The difficulty with this site is that it is greasy and charged at once. One target helix offers a strip of leucines, a valine and a tryptophan, which calls for a hydrophobic binder surface. Alongside it runs a second helix studded with glutamates, and arginines are scattered around the edges. A binder has to bury enough nonpolar surface to hold on, without leaving a charge stranded or facing its own kind.

The target is an ABC transporter substrate-binding protein from Algiphilus sp., possibly just one domain of it. The binder is a 65-residue, three-helix minibinder. No one has measured any of this: the structures are models, and each verdict on binding is read from a computed estimate of interface quality.

Target sequence: MMAKTSLPSRRLLLGAVLGLWLVYATPSVSAPSPSAPADGAAAAPDDNAVAATQVVESFQAALIRAAAEAQCAARVAPLSAAVAELFDIPGIARQVLRRQWGTLDPSARRRFAAALQELTVLGFATRFTARAAVFSPAEVQRRQGDRILVNSALQRPDDAPVRFSYLLAARNDGWAIQNVVVAGVSELSLRSAQYGDLVEREGFDALMGRMNEEIKETRALCE

Starting binder sequence: SEEDEEKAEMMERMTKNYLVKYKLMKKFDGPEKAEAFKDAFEPMMEFLKKIDFKEFKEFYGLFFP

Modelled complex:
Amino acid sequence: MMAKTSLPSRRLLLGAVLGLWLVYATPSVSAPSPSAPADGAAAAPDDNAVAATQVVESFQAALIRAAAEAQCAARVAPLSAAVAELFDIPGIARQVLRRQWGTLDPSARRRFAAALQELTVLGFATRFTARAAVFSPAEVQRRQGDRILVNSALQRPDDAPVRFSYLLAARNDGWAIQNVVVAGVSELSLRSAQYGDLVEREGFDALMGRMNEEIKETRALCE
Amino acid sequence: SEEDEEKAEMMERMTKNYLVKYKLMKKFDGPEKAEAFKDAFEPMMEFLKKIDFKEFKEFYGLFFP
């Protein structure tokens, strides 16, 4: 029987690409959602649903404005401002480190959160390069307690849409983004698995060294 | 052609991002994990090189939306 090495189907290729994303960001193929609720139905329309979608749409506008800059370096400042305003970085940082978070003093927590914020900004600056693209209207998919899941899709000329999902968490003065899932992949969830393993094996200072080196190398990609 | 040049730029961007991750994995996560990552990445890039530009852009947009 002849075995053919032919071009695989689009479904197999998509699976391979998504699998490579998991390997590319971490050796683990598992991508757990840190705070995904089991199931939720949309409640009656209210101010929380409107506020959550407005946060998402503000971030989407910032992404589109930044992508209009041809140079990656020019995207960093506006994205830094948007992430600082719209993301719950302290909450994300706590959730990324999970049980190791409790072992950190306030100075270590601040250093980790700052490094994570920088990597989040650089991740969007280097990877979100859409041209002539628009986001579909942001829609609440699910809400549960103090979490809201908002869905949208990036519509690009002549290309398939890319799904974007946003997990928002309540805070004192509204809503903030706690996770962004692009095409089924969350960078923050992948970092959580990777960082937890590294802290357990080599300690927190090794993690900070890894993060600082990634910041340096990723900035060089932007230059 | 214009499409060939654009695809080459996109592939270069993928390769540069890959090399950063490979370097970090080799230094911090161990050579076995870094080699497994390389063994997955290189065949994927060989495949992407051979498909047409429209199909390539669809896969590229999963990495760089």

In the starting model, binder helix 1 lies along the target's acidic helix, with K23 and K27 in salt bridges to target E217 and E213, and F28 against target G209, R210 and E213. Binder helices 2 and 3 cover the greasy strip, with F37, F41, M44 and F63 all reaching target L20. At the C-terminus, the backbone of binder P65 hydrogen-bonds with the backbone of target T129 and A130. Each mutant below carries one change and is compared with the incumbent, meaning the best design up to that point.

The first mutant was N17H, on binder helix 1. If we introduce N17H, what we will see is tighter predicted binding. In the starting design, N17 only grazed target R127 and L221. H17 settled against L221, while binder K21 lost its contact with target Y24. My inference is that the larger, aromatic histidine covers leucine better than a small polar amide does. N17H was kept and became the incumbent.

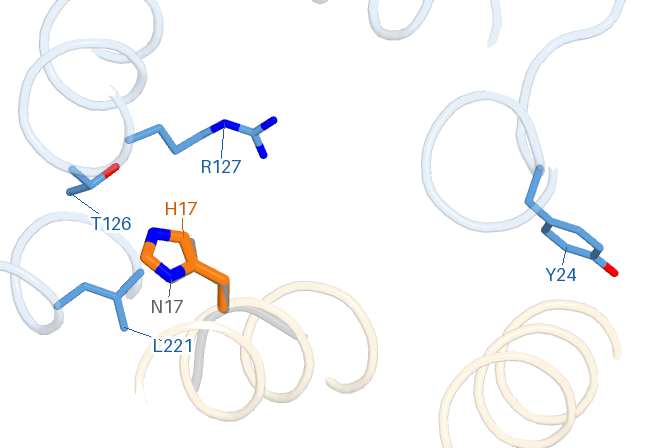
N17H in close-up, with the old side chain in gray, the new one in orange and target residues Y24, T126, R127 and L221 in blue. Each close-up shows one of several predicted models, with close polar atoms joined by dashes; some don't hold up in repeat predictions, and the text doesn't count them.

Next came L48A, on binder helix 2. The L48A variant's predicted grip on the target is no tighter or looser than before. Neither L48 nor A48 had a steady contact with the target, so trimming the side chain cost nothing visible at the interface. Binder E55 picked up a contact with target R10, with no clear effect on the prediction. The incumbent stayed as it was.

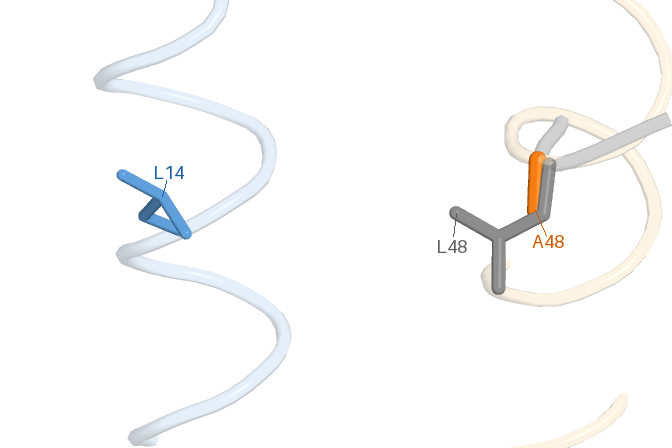
L48A in close-up, with target residue L14 drawn.

G61Y put a large side chain where binder helix 3 had none. Here G61Y raises predicted binding. G61 had merely brushed target R156 and V162, whereas Y61 lay against R156 and D159. The gain came despite losses elsewhere: binder D29 and K33 gave up salt bridges to target R210 and D197, and the backbone of binder F28 gave up a hydrogen bond to target R201. Binder L24 gained a contact with R210. A likely reason is that tyrosine brings an aromatic surface, plus a polar hydroxyl, to a patch that glycine left mostly uncovered. G61Y was kept, so the incumbent now carried both H17 and Y61.

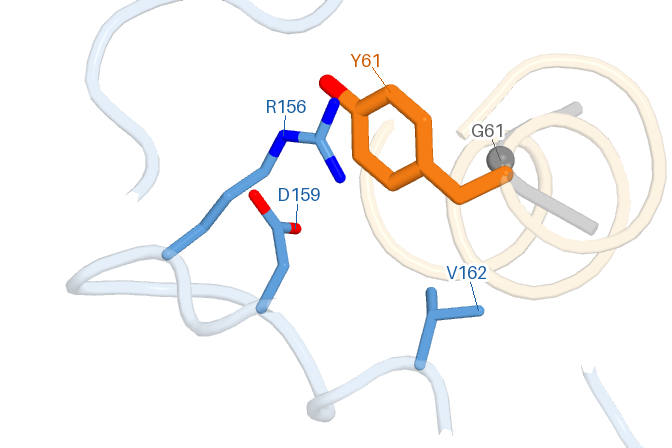
G61Y in close-up, with target residues R156, D159 and V162 drawn.

Then K21M, on binder helix 1. It is K21M whose consequences for binding are reported here: predicted binding holds. In the incumbent, the K21 side chain hydrogen-bonded to the backbone of target W21. M21 gave that up and lay against the side of W21 and Y24 instead. One kind of contact seems to have paid for the other, polar for nonpolar. The change was not carried forward.

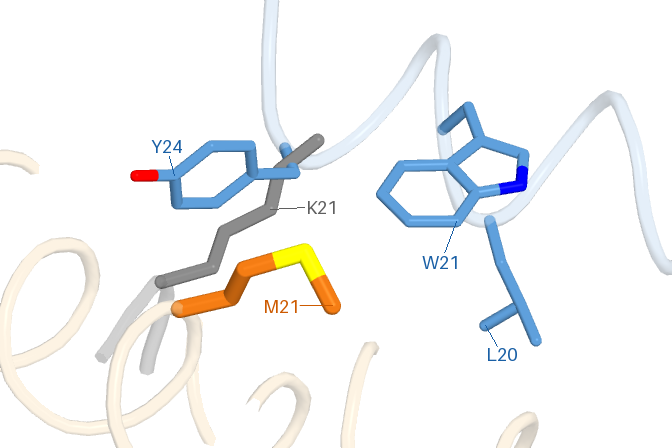
K21M in close-up, with target residues L20, W21 and Y24 drawn.

F64M changed the residue just before the binder's C-terminal proline. If we introduce F64M, what we will see is steady predicted binding. F64 rested on target R127, and so did M64. Two contacts elsewhere dropped out, binder L24 with target R210 and binder K57 with target D159, without moving the prediction. Both side chains are large and nonpolar, which probably explains why R127 stayed covered either way. F64 remained in the incumbent.

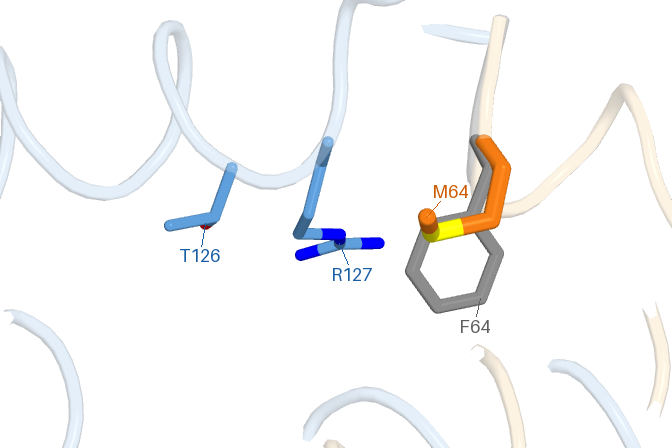
F64M in close-up, with target residues T126 and R127 drawn.

E58N sits on binder helix 3. The E58N variant's predicted grip on the target is no tighter or looser than before. E58 had reached target R10 in the starting model, but in the incumbent it had no steady contact. The N58 side chain made a hydrogen bond to the backbone of target A160. A single new hydrogen bond at this spot evidently adds little, perhaps because the polar groups were already satisfied by water. The incumbent kept E58.

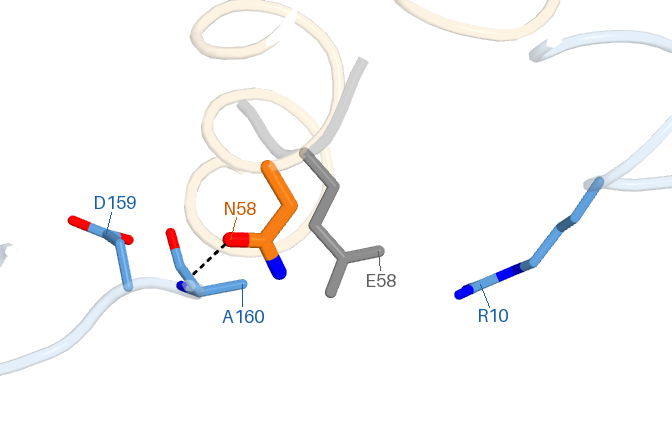
E58N in close-up, with target residues R10, D159 and A160 drawn.

With F28K, a lysine replaced a phenylalanine near the end of binder helix 1. Here F28K lowers predicted binding, and by a large margin. F28 had been pressed against target G209, R210 and E213. With K28, the modelling no longer settled on a believable way for the two proteins to dock, so there are no new contacts to interpret. The probable cause is the loss of a broad aromatic surface in exchange for a positive charge near R210. E213 is close by too, but its negative charge did not rescue the mutant. The change was dropped.

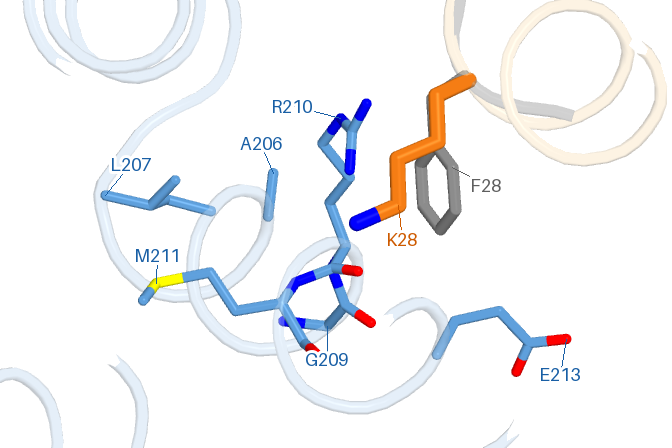
F28K in close-up, with the variant laid onto the earlier design's pose and target residues A206, L207, G209, R210, M211 and E213 drawn.

F63M was made near the end of binder helix 3. It is F63M whose consequences for binding are reported here: predicted binding holds. F63 sat against target L18 and W21, and its backbone hydrogen-bonded to target R127. M63 kept W21, swapped L18 for V17, and kept the backbone hydrogen bond. Methionine is also sizeable and nonpolar, which plausibly suits this greasy strip about as well. F63 stayed.

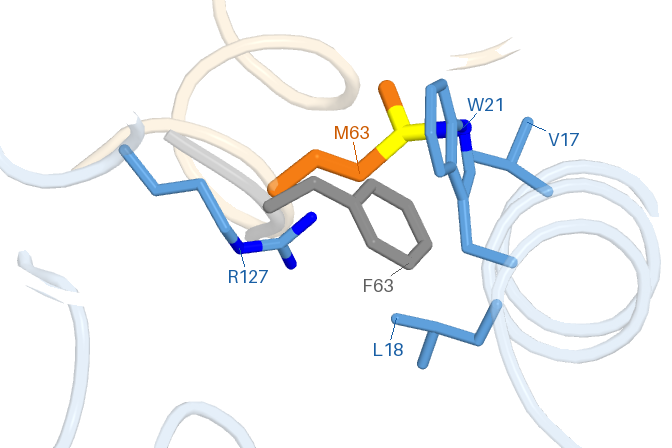
F63M in close-up, with target residues V17, L18, W21 and R127 drawn.

R13N removed a positive charge from binder helix 1. If we introduce R13N, what we will see is steady predicted binding. R13 only skimmed target T126 and T129, and N13 had no steady contact at all. Since those threonines carry no charge, the arginine probably had little to lose. The incumbent was unchanged.

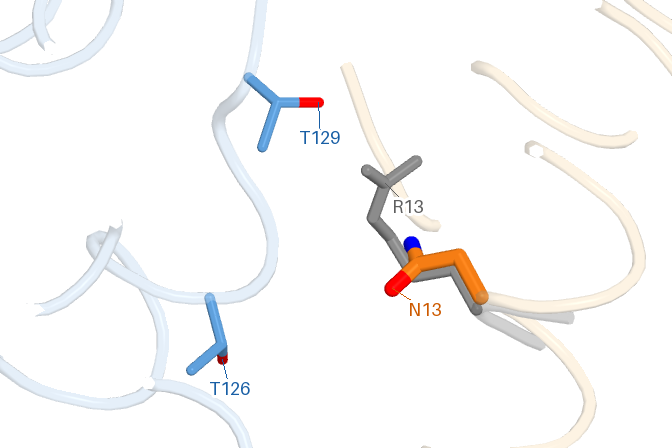
R13N in close-up, with target residues T126 and T129 drawn.

L24A shortened a side chain in the middle of binder helix 1. The L24A variant's predicted grip on the target is looser than before. L24 had covered target R210, E213 and E214, and A24 was left just grazing R210. Binder K23 also lost its packing against target E217. Two gains, binder K16 on target L221 and a salt bridge from binder D29 to R210, did not make up the difference. The simplest inference is that alanine is too small to cover what leucine covered. L24 was retained.

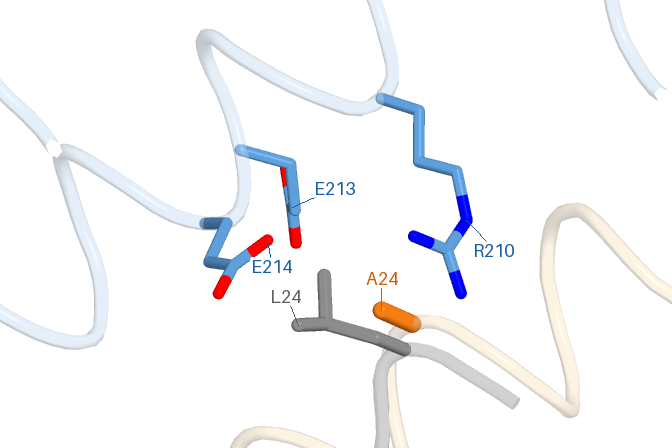
L24A in close-up, with target residues R210, E213 and E214 drawn.

K33S was made on binder helix 2. Here K33S keeps predicted binding steady. K33 had lain against target Y24, and S33 had no steady contact. At the same time, binder D29 gained a salt bridge to target R210 while binder L24 lost its contact with that same arginine. The D29 gain may have offset the losses, though the contacts can't prove it. The incumbent kept K33.

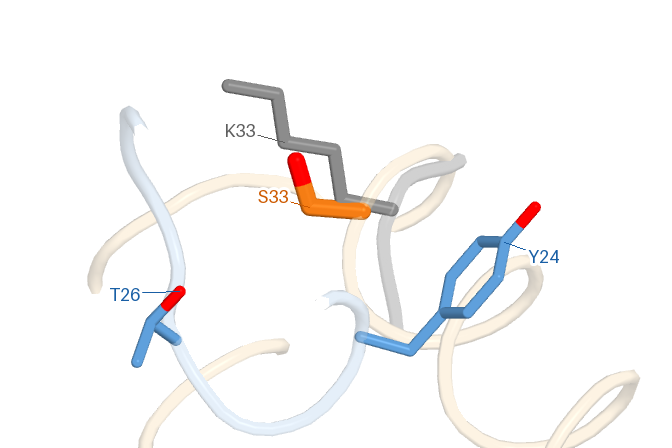
K33S in close-up, with target residues Y24 and T26 drawn.

F63L returned to the position tried earlier with methionine. It is F63L whose consequences for binding are reported here: predicted binding holds. L63 kept the packing on target W21 and the backbone hydrogen bond to R127, but lost L18. Binder K21 gained packing on W21. Phenylalanine, methionine and leucine all come out alike here, so the position seems to ask for a nonpolar side chain rather than an aromatic one. F63 stayed in place.

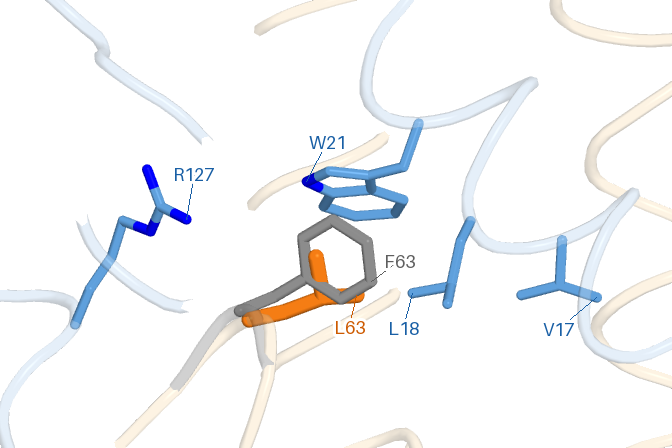
F63L in close-up, with target residues V17, L18, W21 and R127 drawn.

F59W enlarged an aromatic residue on binder helix 3. If we introduce F59W, what we will see is steady predicted binding. F59 sat on target L14, and W59 did the same. The extra size brought no further steady contact, which fits the flat result. Binder L24 lost its contact with target R210 along the way. The change was not kept.

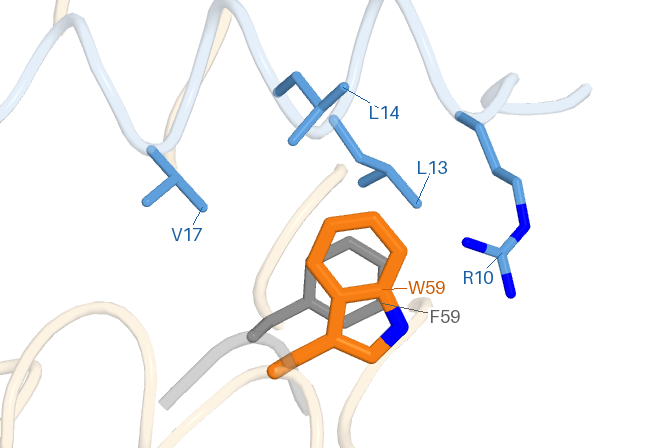
F59W in close-up, with target residues R10, L13, L14 and V17 drawn.

K21I went back to the lysine beside target W21. The K21I variant's predicted grip on the target is no tighter or looser than before. The side chain's hydrogen bond to the W21 backbone was replaced by packing of I21 on W21. Once again binder D29 gained a salt bridge to target R210 as binder L24 let go of it. As with methionine, nonpolar contact appears to substitute for the polar one without improving on it. K21 stayed.

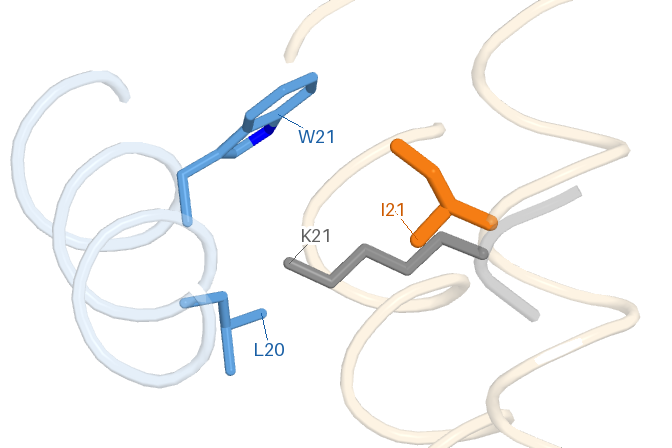
K21I in close-up, with target residues L20 and W21 drawn.

F59Y added a hydroxyl to the ring at position 59. Here F59Y keeps predicted binding steady. Y59 held the same contact with target L14 that F59 had, and the hydroxyl found no listed partner. With an aromatic ring of similar size on the same leucine, little change is unsurprising. The incumbent kept F59.

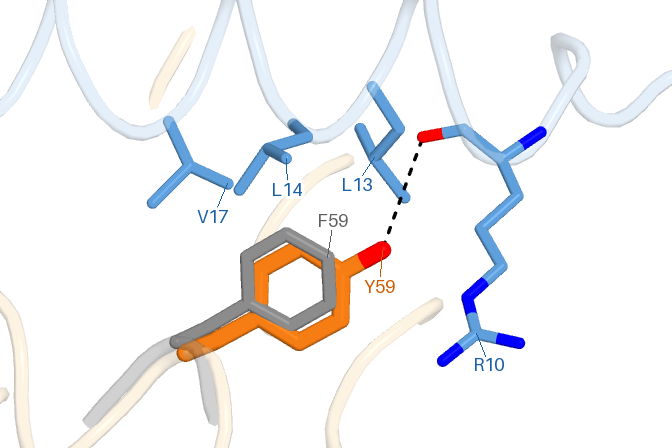
F59Y in close-up, with target residues R10, L13, L14 and V17 drawn.

Y18L, on binder helix 1, was next. It is Y18L whose consequences for binding are reported here: predicted binding holds. Y18 had barely met target W21, while L18 packed on it properly, and binder F64 joined in on W21 too. Binder K27 gained packing on target E213, and D29 took over R210 from L24. That is a longer contact list with no better prediction, and the contacts don't explain why. Y18 was left in place.

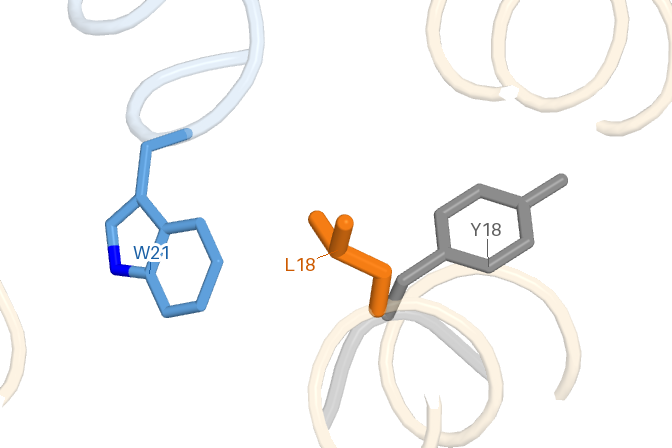
Y18L in close-up, with target residue W21 drawn.

E58W tried a large aromatic at a position already tested with asparagine. If we introduce E58W, what we will see is steady predicted binding. E58 had no steady contact in the incumbent, whereas W58 packed on target R10 and L14. Some of that new contact may be offset by the cost of exposing a big greasy side chain to water, but that is a guess. The incumbent kept E58.

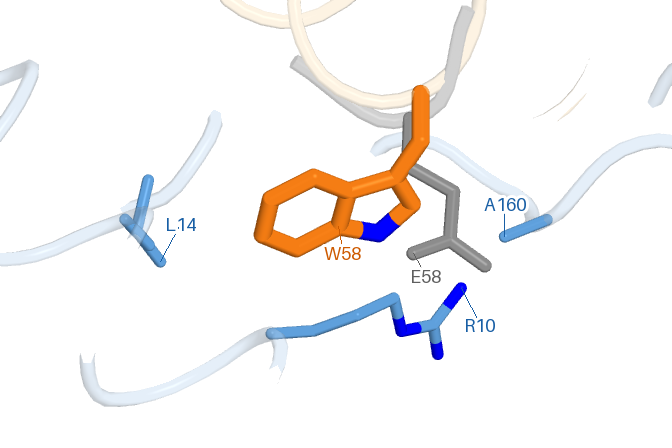
E58W in close-up, with target residues R10, L14 and A160 drawn.

A40D placed a negative charge on binder helix 2. The A40D variant's predicted grip on the target is no tighter or looser than before. A40 had only grazed target L20. D40 packed on L20 and Y24 and hydrogen-bonded to Y24, and the backbone of binder A36 hydrogen-bonded to Y24 as well. Binder K27 gained packing on target E213, and D29 again replaced L24 at R210. The new polar contacts may be balanced by the cost of setting a charge against a leucine. A40 was retained.

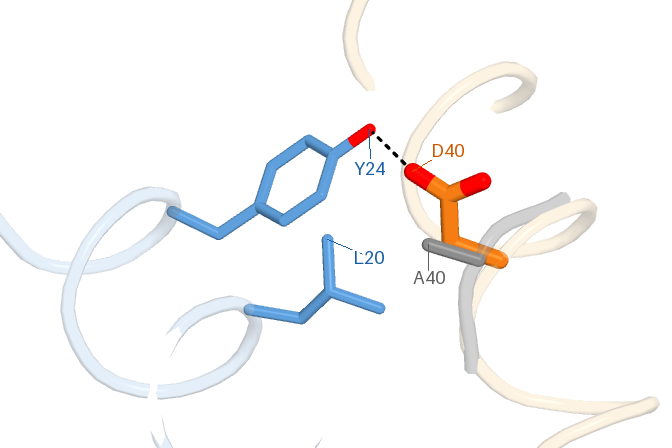
A40D in close-up, with target residues L20 and Y24 drawn.

The overall best is therefore the starting design plus N17H and G61Y, and its predicted binding is far better than the start's. In its model, H17 packs on target T126, R127 and L221 and hydrogen-bonds to T126, while Y61 rests on R156 and D159.

Final binder sequence: SEEDEEKAEMMERMTKHYLVKYKLMKKFDGPEKAEAFKDAFEPMMEFLKKIDFKEFKEFYYLFFP

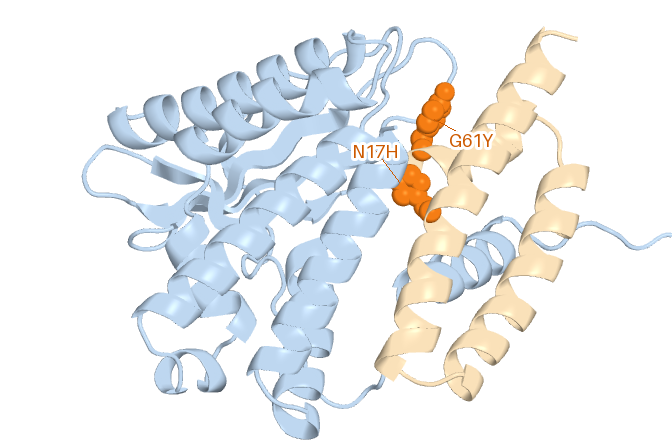
The whole final complex, with the target in pale blue, the binder in pale orange and the side chains that differ from the start as orange spheres.

So what does this target want from a binder? The predictions favor a nonpolar anchor on helix 1 where it meets the acidic helix. Position 28 wants its phenylalanine, and lysine there is the change to avoid most. Position 24 wants leucine's bulk, since alanine gave up too much. They also favor filling thinly covered spots with an aromatic that has some polar character: histidine at 17, near L221, and tyrosine at 61, over R156 and D159. Only one replacement was tried at each of these four positions, so other side chains might do as well.

Against the greasy strip, position 63 accepts phenylalanine, methionine or leucine, and position 59 accepts any of the three aromatics tried. No polar residue was tested at 63, and nothing smaller than phenylalanine at 59. Position 21 takes lysine, methionine or isoleucine, and position 58 tolerates glutamate, asparagine or tryptophan, so neither looks like a place to win much. The salt bridges from K23 and K27 to E217 and E213, and the P65 backbone pairing, look sensible to preserve, but no change tested them directly. Finally, don't count contacts and expect a payoff: Y18L, E58W and A40D all gained some, and none was predicted to bind better.